A binder to this response regulator from Flavobacterium has to solve two chemical problems at once. Part of the site is a patch of isoleucine and proline, ringed by polar residues, that offers contact to nonpolar side chains. Beside it lies the edge of a β-sheet, whose backbone offers hydrogen bonds to a chain that arrives in register.

The target sequence: MEKDYKAFIIEDDEIAKSIINNILKSNLRVSSSEFYTNGLLALEKLKTLISKNEKPPNFIILDFDMPMVNGLEFLQNIKHLEGINQIPVFMNSASIEHHQYRICLNYENVKGSFSKPFTAQSLHIILEYIESNKKL

The starting design, a 91-residue minibinder: NLKEEIEELLELAEELLFELASDDYKNFDKSKEDMKAFEKVYDELIDEMSEKQQEKFKKYVEIFGKLQENIIKKIENGDDDDVDPNLIFIR

Predicted starting complex, target first:
Amino acid sequence: MEKDYKAFIIEDDEIAKSIINNILKSNLRVSSSEFYTNGLLALEKLKTLISKNEKPPNFIILDFDMPMVNGLEFLQNIKHLEGINQIPVFMNSASIEHHQYRICLNYENVKGSFSKPFTAQSLHIILEYIESNKKL
Amino acid sequence: NLKEEIEELLELAEELLFELASDDYKNFDKSKEDMKAFEKVYDELIDEMSEKQQEKFKKYVEIFGKLQENIIKKIENGDDDDVDPNLIFIR
Repeated sequence: MEKDYKAFIIEDDEIAKSIINNILKSNLRVSSSEFYTNGLLALEKLKTLISKNEKPPNFIILDFDMPMVNGLEFLQNIKHLEGINQIPVFMNSASIEHHQYRICLNYENVKGSFSKPFTAQSLHIILEYIESNKKL
Repeated sequence: NLKEEIEELLELAEELLFELASDDYKNFDKSKEDMKAFEKVYDELIDEMSEKQQEKFKKYVEIFGKLQENIIKKIENGDDDDVDPNLIFIR
């Protein structure tokens, strides 16, 4: 189904949110997107979805440049949420030289990473990845 | 009035960023002309902008520069590089 992907975006910068939102709304395959200014808010929503047996997002875009522990804390917490711990996470980062960035690569949910700014081509790659992995 | 002109400038800058982030190479020459026009109007209005408005415009210019670099790299590589210049990895 071409209009069926649901995205969560964890980003605290208003300009970055506007760019990502514009890209997501312009793509016919993305049926909904929800924005969270930090990982704790997204985590609480994910827990609520589990408790209500509601459909989780198909993928998560995680801004790594938020307050530096926030992205890592999010990954640590979703690892233990049954039914959600398999959702692919794609990191969006200004720099890959931070030690904490390399730690995030050890999380199985992290399926890819893009440097900022996020673009329509970045989204295309994410959606092709997800489509390829759903065929089985 | 100047307040409305400043708000319109910031909105147009954001729209330019949306166009460039959509990887629309057909508009690249136009986007360079538009950014030059924005910079000229910014220089004329800077003394009328608040610190918050100046900071916002500075961020737009920074992001624009990064998006232009990506498009230039794609053009220099003949678009056959097939990969988002921003892609670090996918697994």

The binder sets its first and third helices against the patch around the target's I15, I19 and P117. A loop then leads into a short C-terminal strand that pairs with the target at S113. Each trial mutates the best design so far, called the parent sequence. All structures here are computed, as is every verdict on whether a mutation strengthens, weakens or preserves binding; nothing was measured.

## Trial 1: Helix, strand and tip

F18N in the first helix, F89Y in the strand and R91K at the C-terminus are together predicted to diminish binding. The binder's F18 lies against the target's S18, I19 and N22, while the smaller asparagine keeps only N22. Tyrosine preserves the contacts at position 89. Lysine loses arginine's hydrogen bonds to the target's Y129 and the backbone of L105. Either loss could matter.

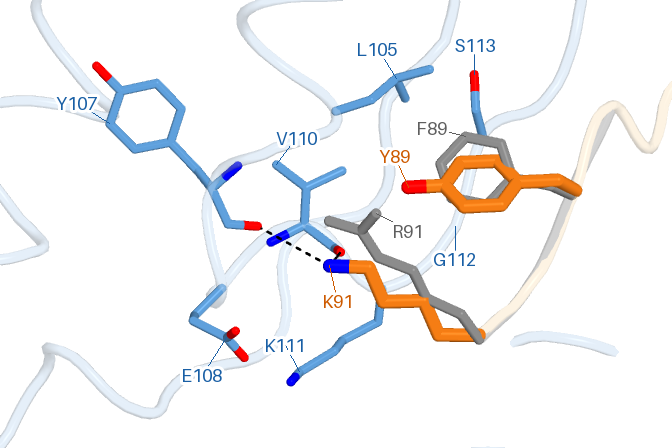
R91K and F89Y near the target's L105, K111 and S113, with old side chains gray, new ones orange and target residues blue. The close-ups each come from a single predicted structure, whose polar contacts are dashed; the description keeps to bonds found in a majority of the models.

## Trial 2: An amide for an acid

E14Q, in the first helix, is predicted to leave binding about the same. The glutamate's hydrogen bond to the target's S18 fades to a glancing contact, which suggests that this design can spare it. The parent sequence stays.

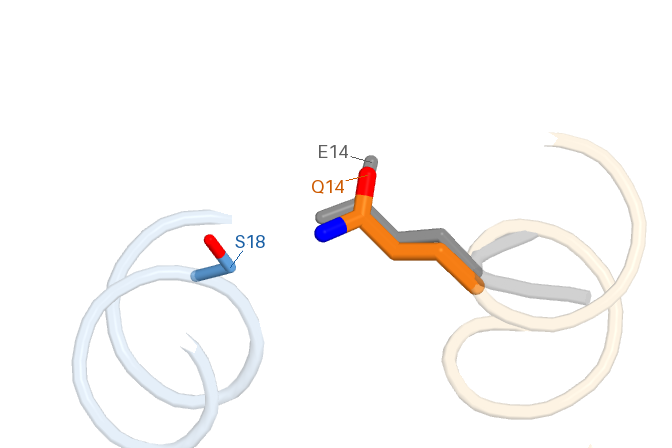
E14Q beside the target's S18.

## Trial 3: A ring at position 17

With L17Y, also in the first helix, the design is expected to be a weaker binder. The leucine only grazes the target's I15 and I19, and the model cannot place the tyrosine variant reliably. A large ring with a hydroxyl may fit poorly beside those isoleucines.

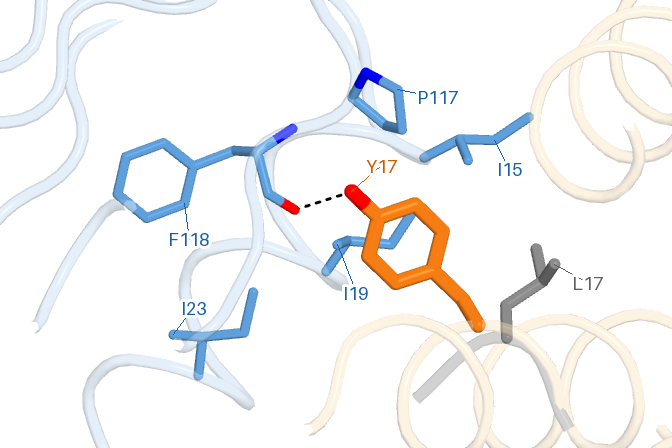
L17Y near the target's I15, I19 and P117.

## Trial 4: Proline, glutamate and threonine

L17P in the first helix, D82E in the loop and I90T in the strand make the design far less likely to bind, by the model. No dependable pose emerges. Proline tends to disrupt helices, and threonine offers less nonpolar surface where isoleucine meets the target's F90 and Y129. The binder's D82 only brushes the target's Q121.

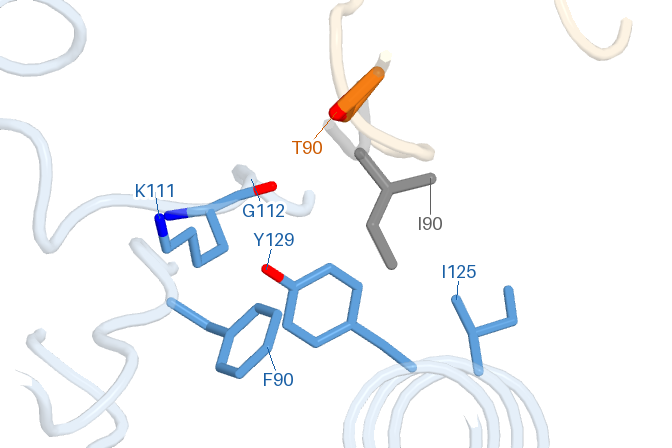
I90T near the target's F90, I125 and Y129.

## Trial 5: Resizing nonpolar residues

The combination of L17F, I63A in the third helix and L87F in the loop is expected to hurt badly, and its pose is uncertain. Alanine probably cannot span the target's I15, I19 and P117 as the binder's I63 does. The new rings might also crowd the interface, including the spot where leucine rests on the target's F114.

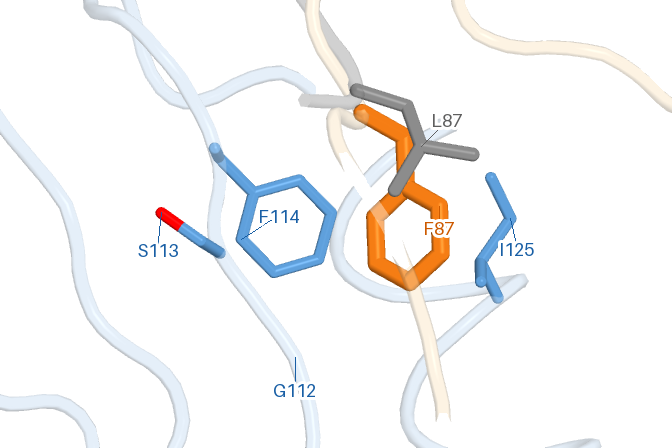
L87F near the target's F114 and I125.

## Trial 6: Smaller side chains

S22A in the first helix, L67V in the third and R91V are predicted to diminish binding sharply, leaving no trustworthy pose. Valine cannot reproduce arginine's side-chain hydrogen bonds to the backbone of the target's L105, Y107 and V110. The other mutations trim residues that meet the target's P117 or, faintly, N22 and A120.

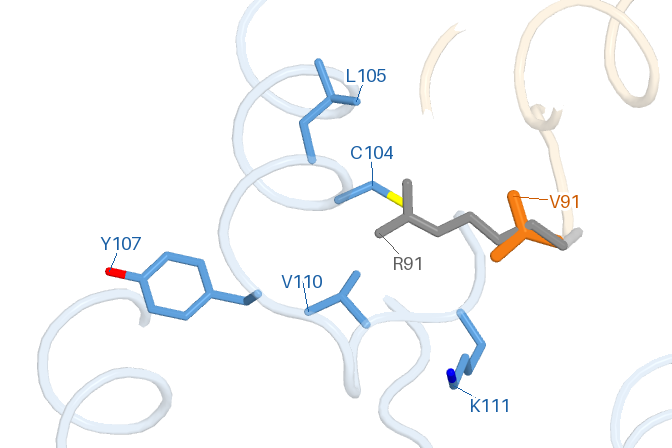
R91V near the target's L105, Y107 and V110.

## Trial 7: Proline in the loop

D81P is predicted to boost binding greatly. The aspartate has no consistent contact with the target, whereas the proline's backbone hydrogen-bonds to the target's Q121. The binder's neighboring D82 also gains a hydrogen bond to the target's H124. Proline restricts backbone rotation, so it plausibly holds the loop in a shape suited to this helix of the target. This variant becomes the parent sequence.

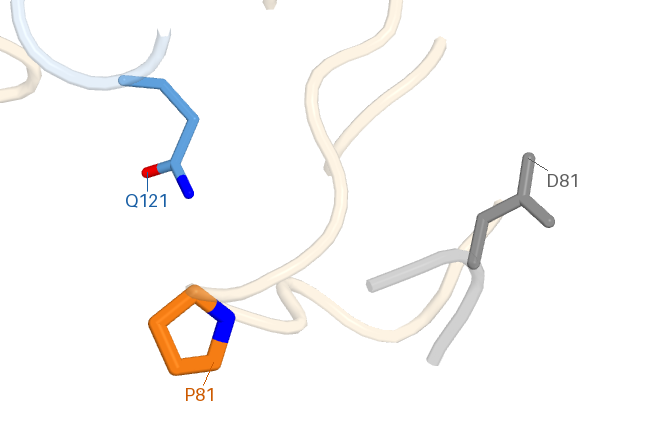
D81P beside the target's Q121, with the old binder overlaid on the new pose.

## Trial 8: Positions 60, 83 and 91

Y60L in the third helix, V83N in the loop and R91Q yield what is expected to be a much weaker binder. Leucine still meets the target's I15, and position 83 loses only a faint contact with the target's Q121. Glutamine keeps the backbone pairing with the target's K111 but drops arginine's other hydrogen bonds, making it the likeliest cause, though it is not tested alone.

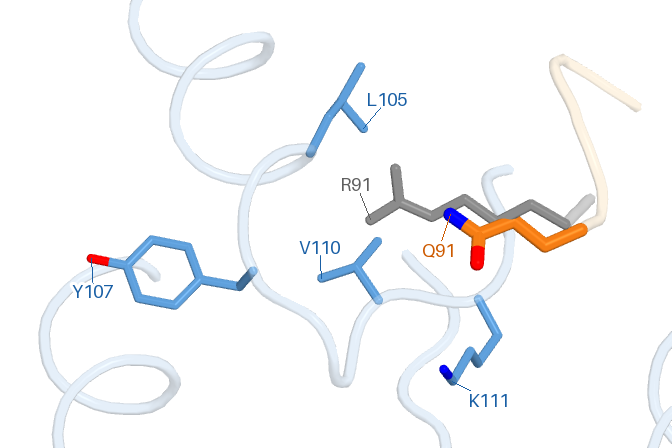
R91Q near the target's L105, Y107, V110 and K111.

## Trial 9: Lysine at position 88

Together, F18N, V83Y and the strand mutation I88K are expected to make little difference. Asparagine again keeps only the target's N22, and tyrosine merely skims its Q121. Lysine trades the target's I96 and F114 for contact with Y101 and a hydrogen bond to S115, while staying paired with S113. Gains and losses may cancel, and the parent sequence is kept.

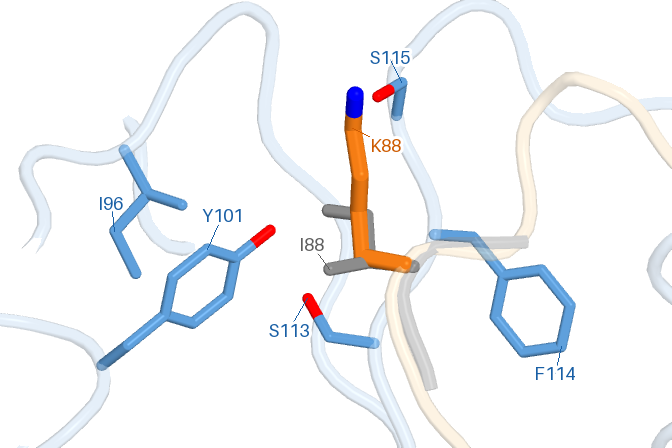
I88K among the target's I96, Y101, S113 and S115.

## Trial 10: Lysine at position 89

With K56R and L67F in the third helix, plus F89K, the design is much less likely to bind, by the model. The helix positions keep their contacts with the target's I15 and P117. Lysine retains the backbone pairing but loses the ring's packing against the target's L105, G112 and S113, suggesting that a flexible, charged chain covers this surface poorly. The loop's hydrogen bonds from binder positions 81 and 82 also disappear.

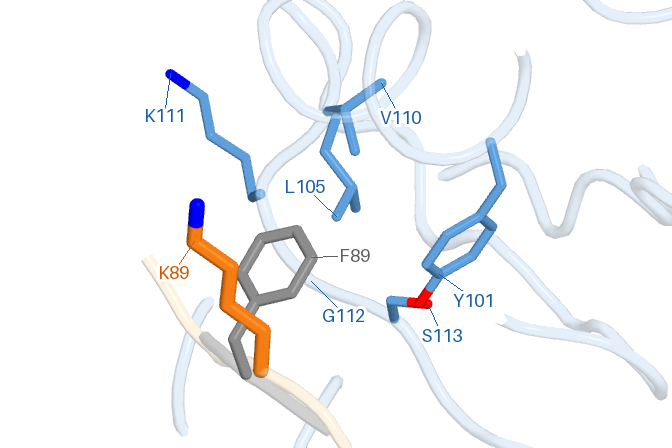
F89K near the target's L105, G112 and S113.

## Trial 11: Isoleucine and arginines

F18I, with K59R and I63R in the third helix, is expected to hurt severely. No pose is convincing. Arginine at 63 would bring charge into the nonpolar patch, a plausible cost. The variant also alters the ring lying over the target's I19 and the lysine that forms a salt bridge with the target's D13.

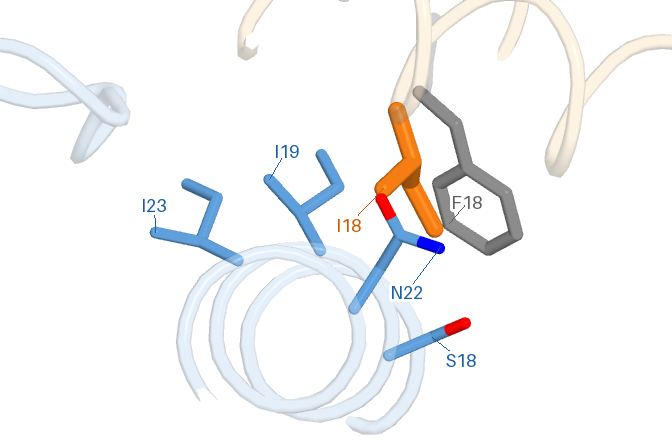
F18I near the target's S18, I19 and N22, with the variant overlaid on the parent's pose.

## Trial 12: Moving arginine around

E14R, L87R and R91F are predicted to diminish binding steeply, and the model settles on no clear arrangement. These mutations reverse a charge near the target's S18, put a charge against its F114, and replace the terminal hydrogen-bonding side chain with a nonpolar ring. Their effects cannot be separated.

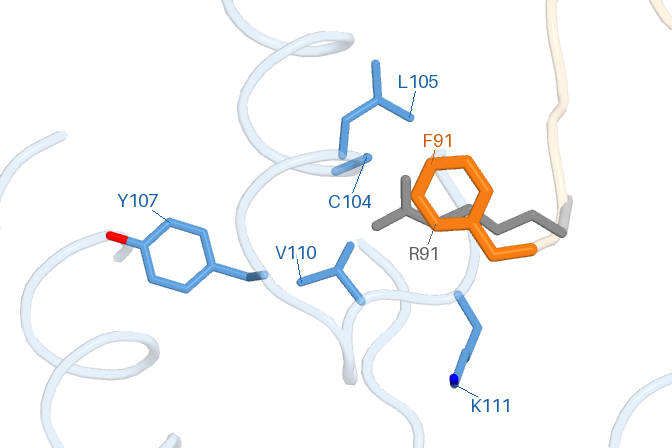
R91F near the target's L105, Y107 and K111.

## Trial 13: Three charged positions

A design carrying D23N, just after the first helix, along with K59I and the loop mutation D84E is expected to be a far weaker binder. Its placement is unreliable. Isoleucine cannot form the salt bridge to the target's D13. Glutamate may overreach where the binder's D84 hydrogen-bonds to the target's S122, and asparagine may alter the bond to the target's Q121 backbone.

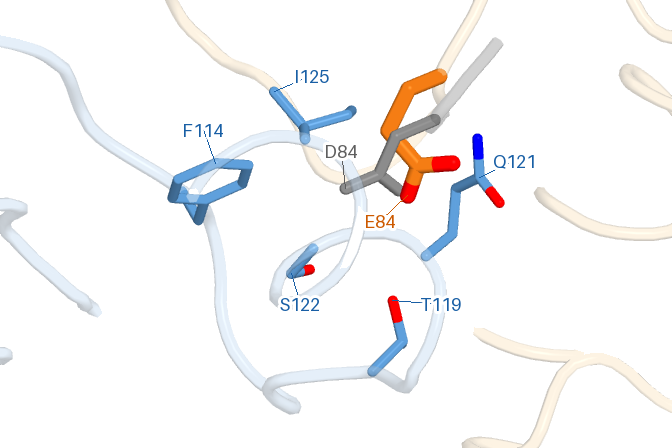
D84E near the target's Q121, S122 and I125.

## Trial 14: Glutamine in a new setting

E14Q, now made in the parent sequence containing P81, is expected to hurt a great deal. Glutamine holds no lasting contact with the target, and the binder's F18 slips off the target's S18 and I19. The same mutation was neutral earlier, so its effect seems to depend on the rest of the binder; the contacts do not say why.

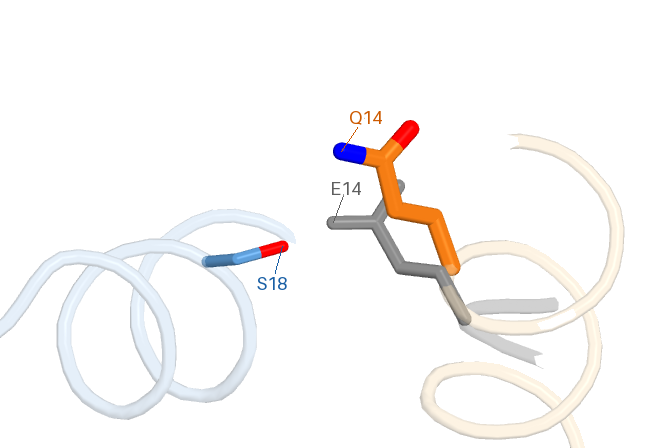
E14Q and the target's S18.

## Trial 15: One carbon shorter

I63V alone is predicted to diminish binding substantially. Valine keeps the target's I15 but no longer reaches I19 or P117. The binder's K59 also loses its salt bridge, and its F18 loses the target's S18 and I19. Although the binder's L17 gains packing, the shorter side chain appears to change how both helices sit.

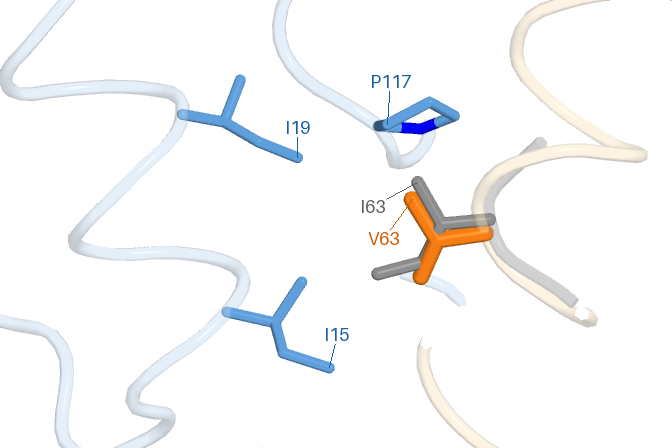
I63V near the target's I15, I19 and P117.

## Trial 16: Along both helices

E14L, joined by K66Y and K74R in the third helix, leaves the design far less likely to bind, by the model, with an unresolved pose. Leucine cannot hydrogen-bond to the target's S18, and tyrosine may be too bulky where lysine's chain lies on the target's P117. The binder's K74 has only a marginal contact with the target's Q121.

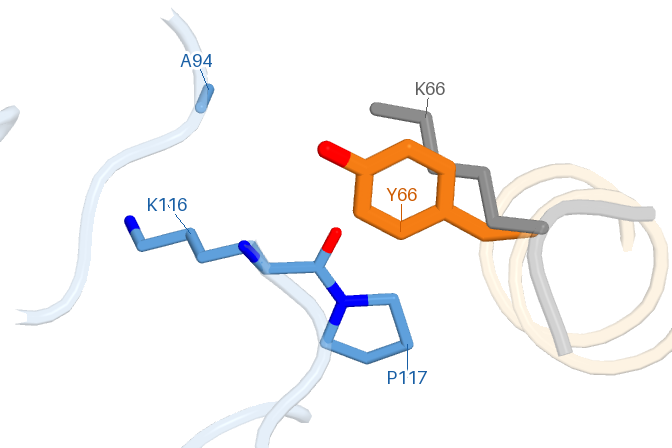
K66Y near the target's K116 and P117, with the variant overlaid on the parent's pose.

## Trial 17: Familiar mutations combined

E14Q, F18N and F89Y together are predicted to boost binding. Glutamine now rests against the target's I15 and S18. Asparagine hydrogen-bonds to the target's S18 and, through its backbone, to N22, while the binder's L17 settles onto the target's I19. Tyrosine shifts from the target's L105 toward K111 and stays paired with S113.

Each mutation has appeared in a variant that fared worse, so the credit belongs to the combination. Perhaps asparagine takes over the hydrogen bond that glutamate gives up. All three are carried into the new parent sequence.

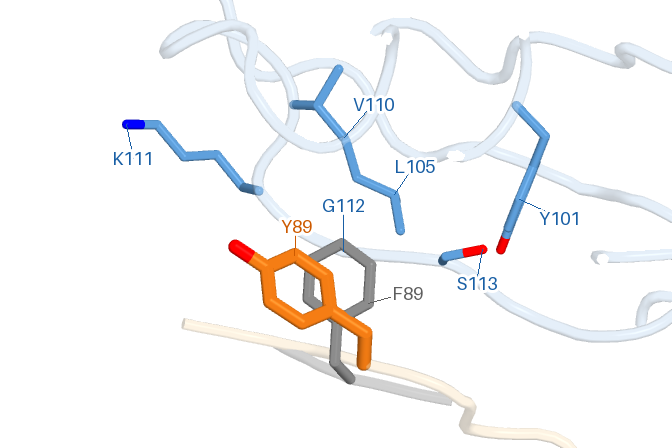
F89Y near the target's L105, K111, G112 and S113.

## Trial 18: Helix, loop and strand

Y60L, D82S and I88K are expected to give a weaker binder. Leucine maintains contact with the target's I15, but serine loses a light touch on its H124, and the hydrogen bond from the binder's P81 to H124 goes too. Lysine leaves the target's F114 and lacks the S115 hydrogen bond it made earlier. A loosened loop is one possible explanation.

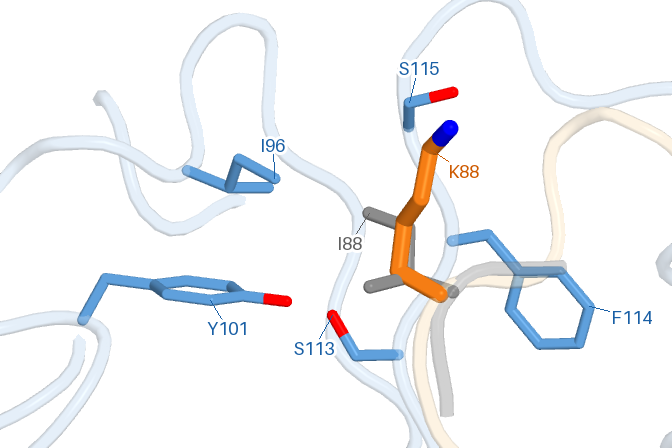
I88K near the target's I96, F114 and S115.

## Trial 19: A charge reversal

E15K, in the first helix, is expected to hurt greatly, and no credible pose is found. The glutamate has no stable contact with the target, so the contacts do not explain this. The reversal might disturb the binder's own fold or charge balance.

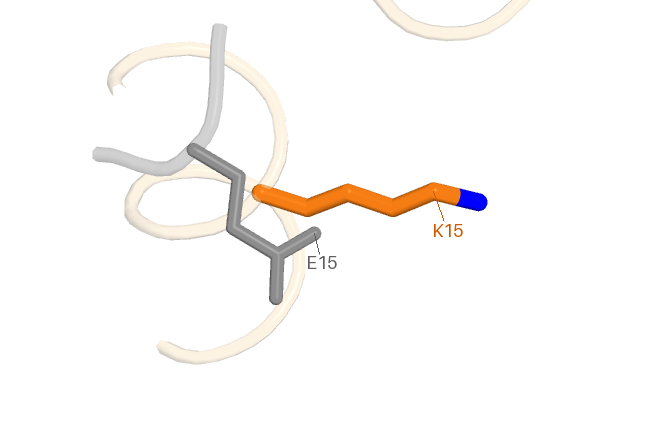
E15K, with no target residue close enough to be drawn.

## What the predictions favor

The best design comes from trial 17 and carries E14Q, F18N, D81P and F89Y. It is expected to be a much stronger binder than the starting design, and its interface is modelled with confidence.

Its sequence: NLKEEIEELLELAQELLNELASDDYKNFDKSKEDMKAFEKVYDELIDEMSEKQQEKFKKYVEIFGKLQENIIKKIENGDDPDVDPNLIYIR

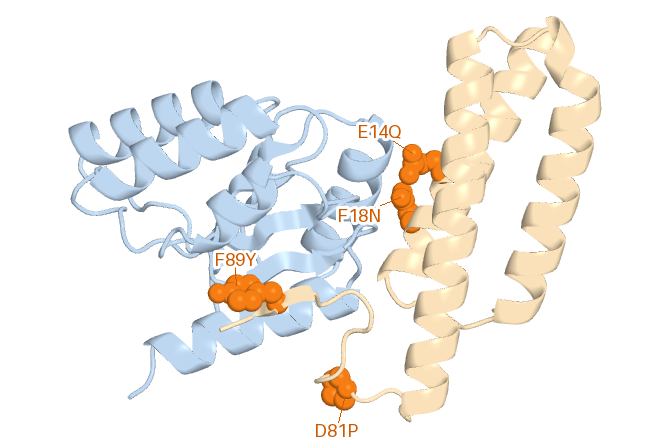
The final complex, with the target pale blue, the binder pale orange and side chains that differ from the start as orange spheres.

At the target's nonpolar patch, the predictions favor leucine at binder position 17 and isoleucine at 63, where even valine falls short. The binder's Y60, K66 and L67 add packing, and its K59 pairs with the target's D13. On the polar rim, glutamine at 14 and asparagine at 18 are favored as part of a set with tyrosine at 89.

In the binder's loop, proline at 81 is the clearest single gain, while D84 and N86 supply hydrogen bonds to the target's S122 and S115. Along the sheet edge, the predictions favor intact backbone pairing, nonpolar residues at binder positions 87 and 90, a ring at 89 and arginine at 91, although these positions were only changed alongside others. Position 88 seems more tolerant.

The changes to avoid are shrinking or charging the binder's I63, putting rings or proline at 17, replacing the terminal arginine and reversing the charge at 15. Nor should a mutation be assumed to transfer between designs: the predicted effect of E14Q depends on the residues that accompany it.